Designing a minibinder against an Hpt domain-containing protein

The target is an Hpt domain-containing protein from Streptosporangiaceae.

Target sequence: MKFRAEMGIAFEGDLALLEPHLDDLMEQLLAIEDADKAVEDPDITASLASGEAMISMFLDVADLPEAAQKLVAVVRSAIHAIGDGTPGWDELARAVHEQCMAVRPADQALVDA

Starting binder sequence: SPAESYFLFLKNENGEPLEVHSVNARTFEELEAEAKKHAEEYLGKPGLEVSFDPEKDMFIFPEVGLSVQITPIN

Backbone model:
């Protein structure tokens, strides 16, 4: 079953450095997609002026609770993987705030109420 | 008081999950407001009455047969 999943994140620090770090994050999300068939079409939409980003993906898992847990695990794994390989990211990662998430069936996400 | 993270599982009258959201909340009132917001947005209908079932950790919207189950995020 496919779910549309999204999570907002906010960064604190020097916003001039944000774009390279988002590129690194996208590379980690793509690596996760390559390694995990449940993860499809990861994407990042960002406002560099405000230091906010929306991470989105589709998750092919059994049910909604599994999709919610998967979203959290994928995002946290991607952020952690950057920290291991990117000088200075450890400080930025400590300033990263997970904001609201939303997960819903992919077919339902195409029909507004 | 520190904020804690919760899953909010929006459910139909049969208890089937419809959507999940997350929230960082410090108070019960914030948690209730978020649950109400998501139920109202799902239906496109403002002003729903809400009550709470403490045994199930669940907000109930009796007018529309919706509920919101809260679950801590570890």
């Amino acid at each position: 079953m496919k779910f549309r999943a999204e999570m907002g994140i906010a960064f604190e620090g020097d916003l001039a450095l944000l774009e390279p770090h988002l590129d690194d994050l996208m590379e980690q999300l793509l690596a996760i997609e390559d390694a995990d068939k449940a993860v499809e079409d990861p994407d990042i939409t960002a406002s560099l002026a405000s230091g906010e980003a929306m991470i989105s993906m589709f998750l092919d898992v059994a049910d909604l609770p599994e999709a919610a847990q998967k979203l959290v695990a994928v995002v946290r794994s991607a952020i952690h993987a950057i920290g291991d390989g990117t000088p200075g990211w450890d400080e930025l990662a400590r300033a990263v705030h997970e904001q609201c998430m939303a997960v819903r069936p992919a077919d339902q996400a195409l029909v507004d109420a | 008081s520190p904020a804690e993270s919760y899953f909010l599982f929006l459910k139909n009258e049969n208890g089937e999950p419809l959507e999940v959201h997350s929230v960082n909340a410090r108070t019960f009132e914030e948690l209730e407001a978020e649950a109400k917001k998501h139920a109202e947005e799902y239906l496109g209908k403002p002003g729903l009455e809400v009550s709470f079932d403490p045994e199930k950790d669940m907000f109930i919207f009796p007018e529309v047969g919706l509920s919101v189950q809260i679950t801590p995020i570890n």

All structures and outcomes here are predictions from a structural model, plausible but never measured.

Q: The first trial is Phe9Trp + Ser22Ile. Binder Phe9 rests on target Pro65, while binder Ser22 touches target Met101 and hydrogen-bonds to its backbone. Judge this variant: does predicted binding drop?

A: Yes, it drops sharply, and the starting design remains the parent sequence. The binder cannot be placed reliably. Either larger side chain may crowd the interface, but their effects cannot be separated.

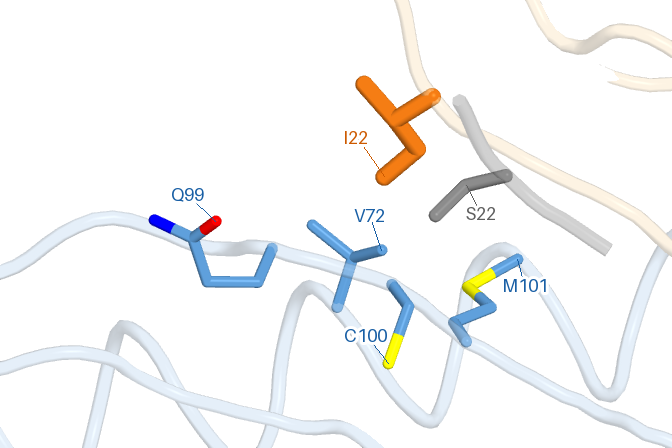
Ser22Ile, with the old side chain gray, the new one orange, and target Val72, Gln99, Cys100 and Met101 blue. The close-ups each come from a single predicted structure, whose polar contacts are dashed; only those that persist from model to model count as bonds in the text.

Q: Ile73, in the binder's terminal loop, only grazes target Arg76. Could Ile73Tyr cost the binder some of its grip?

A: No, the modelled grip tightens, and the edit joins the parent sequence. Tyr73 lies against Val72 on the target's helix, so the longer aromatic side chain probably reaches nonpolar surface that isoleucine misses.

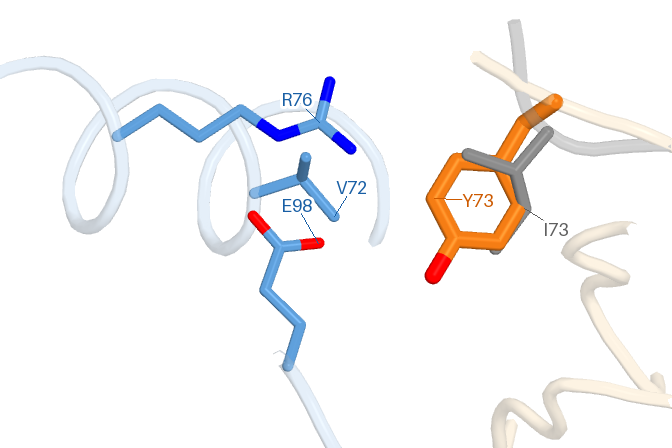
Ile73Tyr beside target Val72, Arg76 and Glu98.

Q: Val20, on the binder's second strand, contacts target Leu64, Ala68 and Val103 and shares a backbone hydrogen bond with Val103. Would you expect Val20Ile to help engagement?

A: No, it is predicted to hinder engagement badly. Ile20 keeps the hydrogen bond, Leu64 and Ala68, but stops packing against Val103. Binder Phe7 loses target Ala68 and Val72, and binder Phe9 loses target Pro65, suggesting that the extra carbon wedges the surfaces apart.

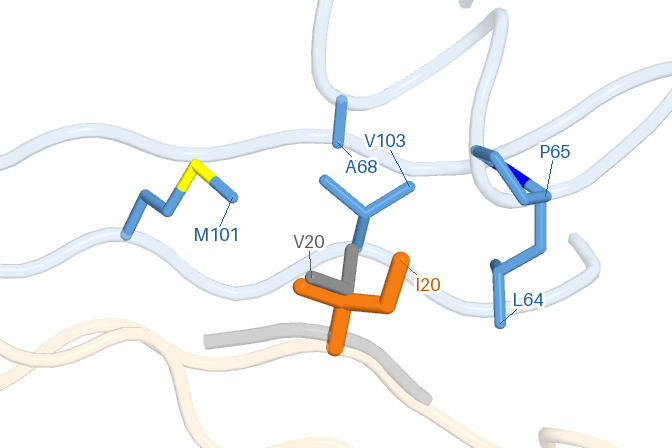
Val20Ile among target Leu64, Ala68 and Val103.

Q: Phe7, on the binder's first strand, nestles among target Ala68, Gln69, Val72 and Met101. Judge the Phe7Leu variant: does binding drop?

A: Yes, computed binding drops steeply. Leu7 merely brushes Met101, and binder Asn24 loses its hydrogen bond to the backbone of target Glu98. Leucine is hydrophobic too, but seems unable to span the surface that the flat ring covers.

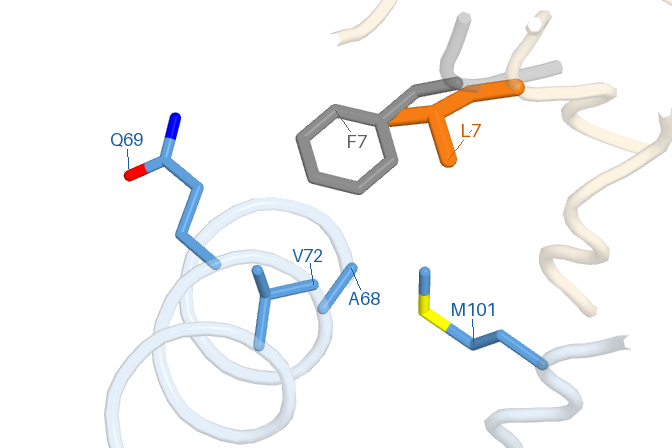
Phe7Leu with target Ala68, Gln69, Val72 and Met101.

Q: Binder Val20 sits against target Leu64, Ala68 and Val103. Could Val20Ala cost the binder some grip?

A: No, the predicted grip tightens, and the edit is carried forward. Ala20 retains just the Leu64 contact and the backbone bond to Val103, but binder Phe9 now reaches Ala68. A smaller residue apparently lets its aromatic neighbour settle against the target's helix.

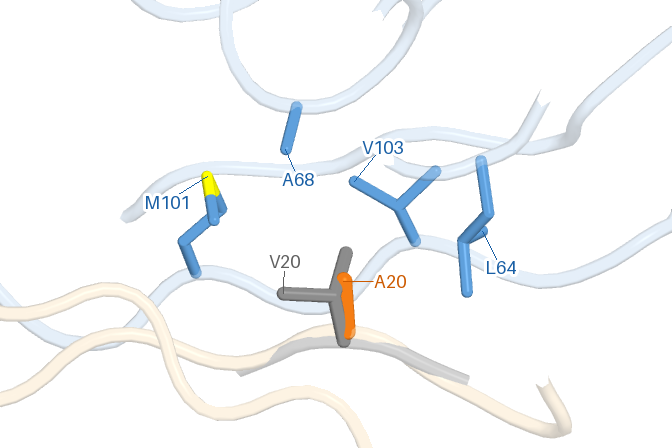
Val20Ala near target Leu64, Ala68 and Val103.

Q: Binder Pro17, in a loop, touches target Leu64, and Glu19, on the binder's second strand, forms a salt bridge with target Arg104. Would you expect Pro17Ile + Glu19Phe to help engagement?

A: No, modelled engagement suffers greatly, and no dependable complex emerges. Phenylalanine cannot supply the negative charge that pairs with arginine, which is a plausible cause, though losing proline's rigidity may also matter.

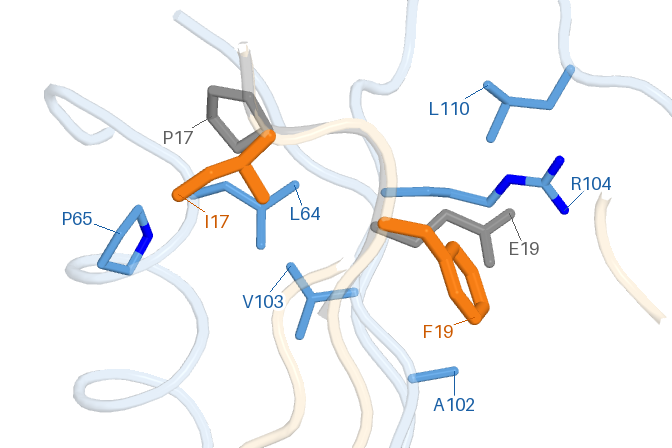
Pro17Ile + Glu19Phe with target Leu64, Pro65 and Arg104.

Q: Lys11, on the binder's first strand, has no lasting target contact, while binder Ala20 touches target Leu64 and bonds to the Val103 backbone. Judge the Lys11Tyr + Ala20Val variant: does binding drop?

A: Yes, predicted binding falls a long way. Tyr11 skims target Pro65, Val20 regains its packing with target Ala68 and Val103, and binder Asn24 loses its bond to target Glu98. Valine has already fared worse than alanine here, so it probably contributes, but tyrosine may too.

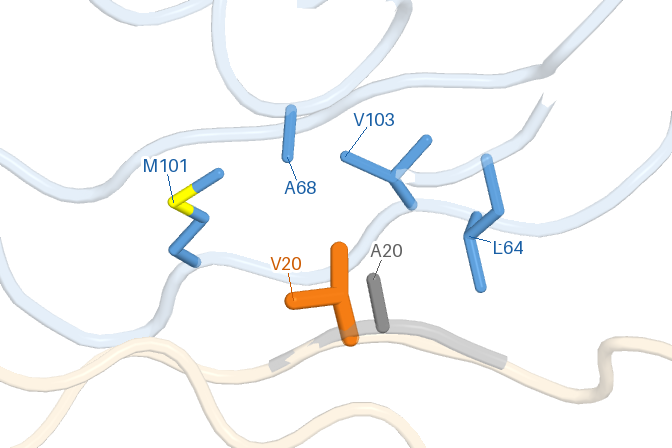
Ala20Val facing target Leu64, Ala68 and Val103.

Q: Binder Pro17 leans on target Leu64, and the backbone of Asn74, the binder's last residue, hydrogen-bonds to target Arg76. Could Pro17Trp + Asn74Pro loosen the grip?

A: No, the computed grip tightens, and both edits enter the parent sequence. Trp17 covers target Leu64 and Pro65, although binder Phe9 loses touch with Leu64. Pro74 keeps the backbone bond. The broad indole ring may bury more nonpolar surface, but neither edit is tested alone.

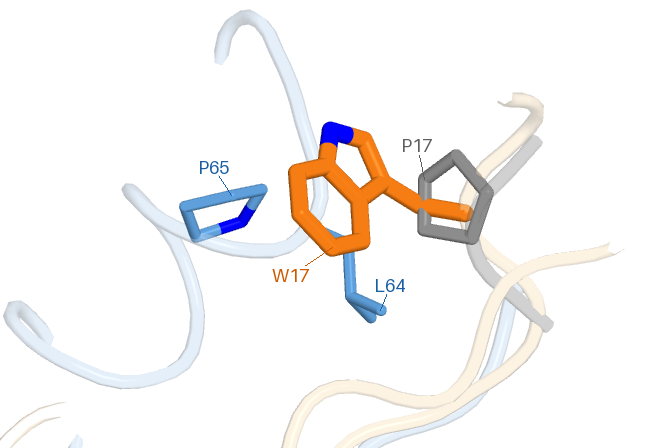
Pro17Trp beside target Leu64 and Pro65.

Q: Leu31, in the binder's helix, makes no persistent contact with the target. Would you expect Leu31Ala to help engagement?

A: No, it is expected to hinder engagement. Ala31 has no regular target partner either, so contacts do not explain the loss. Perhaps leucine supports the binder's own fold.

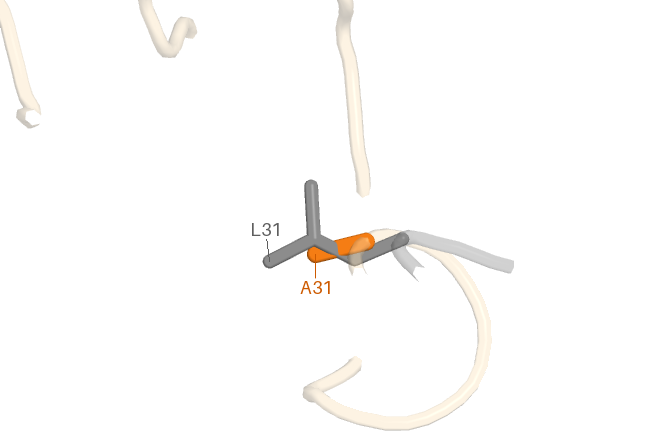
Leu31Ala, with no target residue near enough to show.

Q: Val23 lies on the binder's second strand without consistently touching the target. Judge the Val23Ala variant: does binding drop?

A: No, predicted binding holds about steady, and the parent sequence keeps valine. Ala23 also stays out of the interface, probably because strand side chains alternate direction and this one points away.

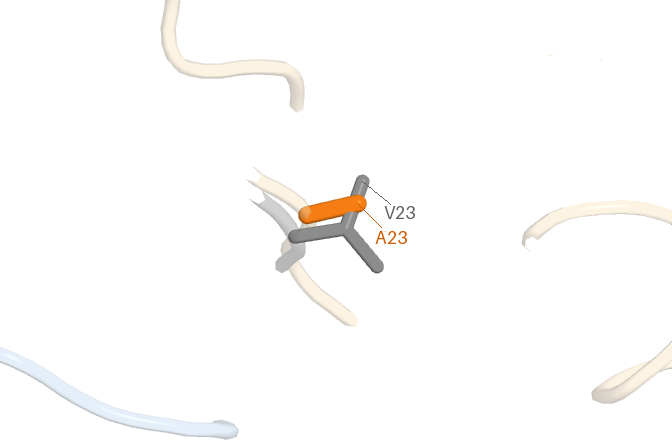
Val23Ala, with no target residue within drawing range.

Q: Binder Ser22 touches target Met101 and bonds to its backbone, while the backbone of binder Pro74 bonds to target Arg76. Could Ser22Asn + Pro74Asp cost some grip?

A: No, the modelled grip tightens, and both edits are kept. Asn22 gives up the backbone-to-backbone bond, but still touches Met101 and hydrogen-bonds to the main chain of target Cys100 and Met101. Asp74 preserves the Arg76 bond, and binder Phe9 regains target Leu64. The amide may suit this target loop, and a negative charge may suit the nearby arginine, so either could be responsible.

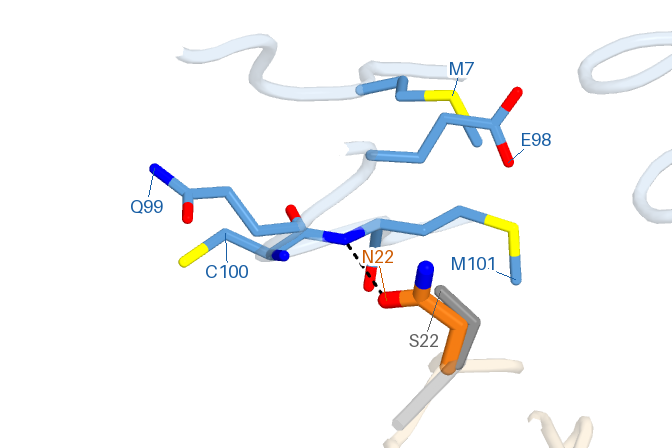
Ser22Asn alongside target Gln99, Cys100 and Met101.

Q: Binder Phe7 still contacts target Ala68, Gln69, Val72 and Met101. Would you expect Phe7Met to help engagement?

A: No, it is predicted to hinder engagement severely. Met7 holds the helix contacts but misses Met101, and binder Phe9 loses target Leu64. A flexible chain seems a poor substitute for a broad, rigid ring.

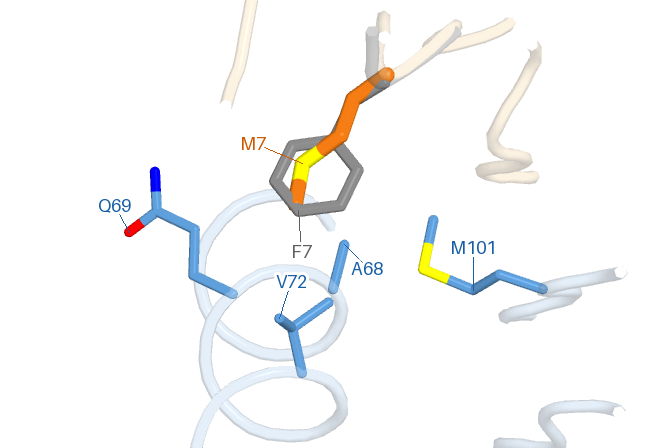
Phe7Met among target Ala68, Gln69, Val72 and Met101.

Q: Binder Ala20 meets target Leu64 and pairs its backbone with target Val103. Judge the Ala20Glu variant: does binding drop?

A: Yes, computed binding drops heavily. The binder docks differently, with Glu20 against target Val72 and Arg76 and forming a salt bridge to the latter. The original snug, nonpolar site probably cannot house a long, charged side chain, and the new ion pair does not compensate.

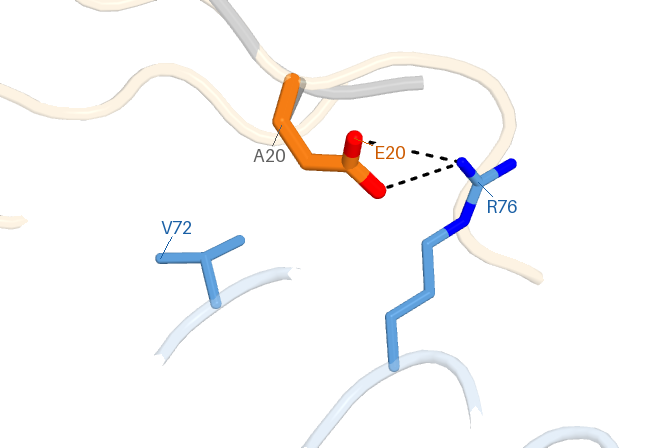
Ala20Glu near target Val72 and Arg76, with the old binder overlaid on the new pose.

Q: The ring of binder Phe7 links target Met101 with Ala68, Gln69 and Val72 on the target's helix. Could Phe7Ser weaken the grip?

A: Yes, the predicted grip loosens drastically, leaving the binder's placement uncertain. Small, polar serine presumably leaves this largely nonpolar patch unfilled.

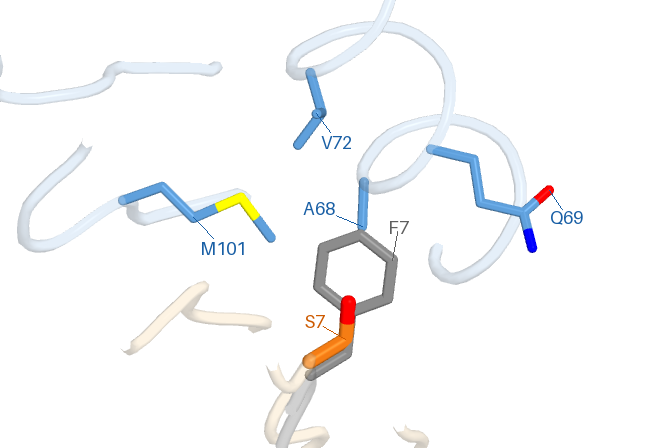
Phe7Ser with target Ala68, Gln69, Val72 and Met101.

Q: Binder Phe9 now covers target Leu64, Pro65 and Ala68, while binder Ala20 touches Leu64 and bonds to target Val103. Would you expect Phe9Asn + Ala20Leu to help engagement?

A: No, modelled engagement is far poorer, with no trustworthy arrangement of the pair. Losing an aromatic surface could be to blame, as could added bulk at binder position 20, in line with the other larger residues tried there.

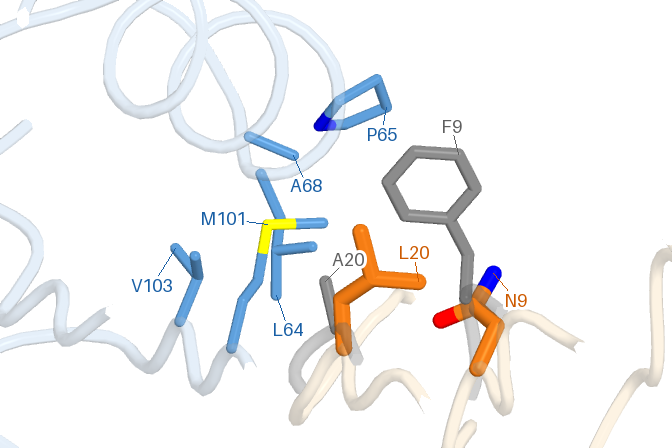
Phe9Asn + Ala20Leu near target Leu64, Pro65, Ala68 and Val103.

Q: In the current parent sequence, Phe7 retains its contacts with target Ala68, Gln69, Val72 and Met101. Judge Phe7Leu in this newer background: does binding drop?

A: Yes, predicted binding again drops steeply. Leu7 rests against Met101 but loses the target's helix. The edits adopted elsewhere apparently do not make the ring dispensable.

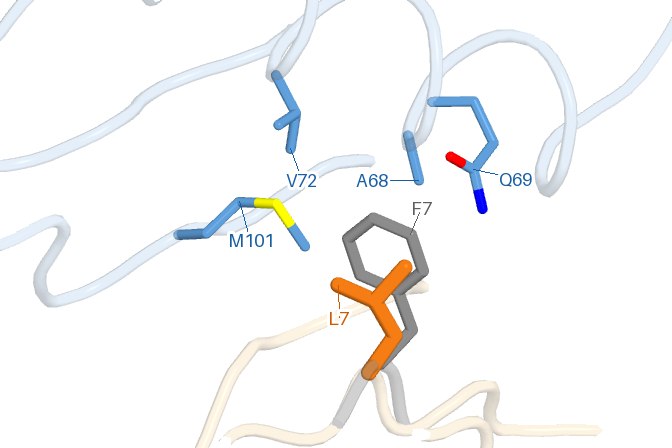
Phe7Leu beside target Ala68, Gln69, Val72 and Met101.

Q: Binder Phe7 spans that same patch, and the backbone of binder Asp74 bonds to target Arg76. Could Phe7Met + Asp74Ser cost some grip?

A: Yes, the computed grip loosens greatly. Met7 touches only target Ala68, and binder Phe9 loses target Leu64, while Ser74 maintains the backbone bond. Since Phe7Met alone causes a large loss, it is the likelier cause.

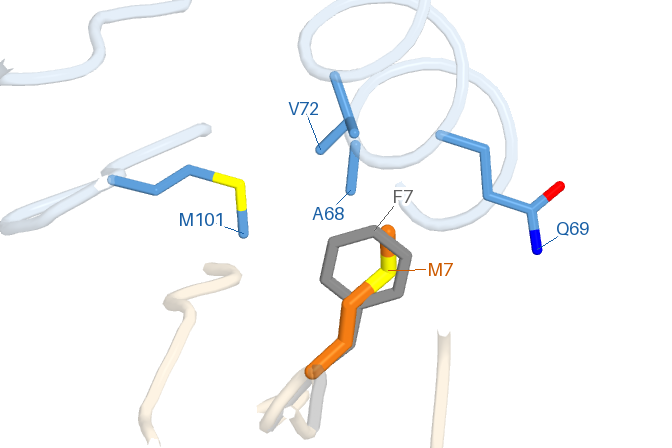
Phe7Met facing target Ala68, Gln69, Val72 and Met101.

Q: Leu18, on the binder's second strand, lightly brushes target Leu64, Arg104, Pro105 and Gln108. Binder Asn22 bonds to the backbone of target Cys100 and Met101. Would you expect Leu18Phe + Asn22Glu to help engagement?

A: No, predicted engagement is much worse, and no convincing complex forms. Glutamate's side chain cannot donate hydrogen bonds to backbone carbonyls as asparagine's can, and Phe18 may crowd its surroundings. This trial cannot distinguish the two.

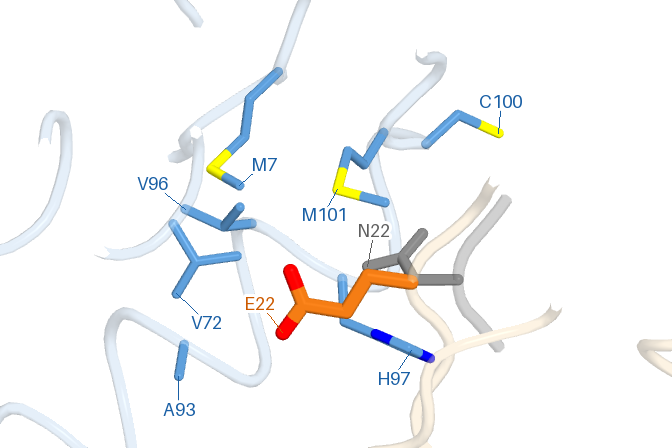
Asn22Glu with target residues including His97, Cys100 and Met101.

The best design carries Pro17Trp + Val20Ala + Ser22Asn + Ile73Tyr + Asn74Asp. It is predicted to bind far better than the starting design, and its interface is modelled with confidence.

Final binder sequence: SPAESYFLFLKNENGEWLEAHNVNARTFEELEAEAKKHAEEYLGKPGLEVSFDPEKDMFIFPEVGLSVQITPYD

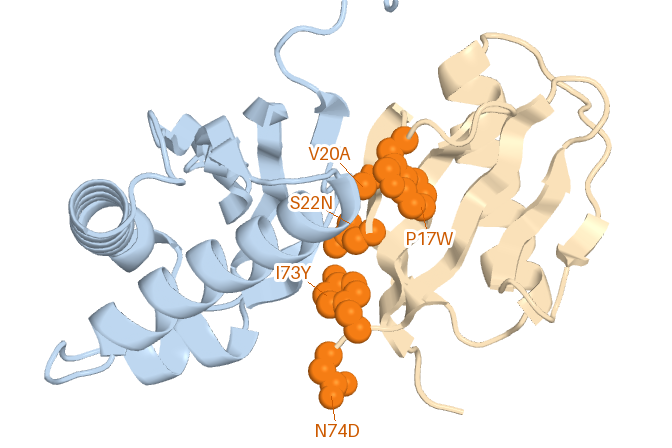
The final complex, with the target pale blue, the binder pale orange, and side chains that differ from the start as orange spheres.

The predictions favor a binder that lays aromatic side chains along the target's helix. Binder Phe7 bridges target Ala68, Gln69 and Val72 to Met101, and binder Phe9 covers target Leu64, Pro65 and Ala68. At the edges, binder Tyr73 reaches target Val72, and binder Trp17, introduced in a paired edit, lies over target Leu64 and Pro65.

Along the binder's second strand, they favor small Ala20, with its backbone bonded to target Val103. The best design also has acidic Glu19 opposite target Arg104, His21 against target Ala102, and the Asn22 amide beside the backbone of target Cys100 and Met101, though none of these is tested alone. Binder position 74 keeps its backbone bond to target Arg76 with every residue tried.

The predictions argue against replacing binder Phe7 with leucine, methionine or serine, adding bulk or charge at position 20, or trimming Leu31 to alanine, even though it lies outside the interface. Paired edits also suggest caution about replacing binder Phe9 or Glu19, or putting isoleucine or glutamate at position 22.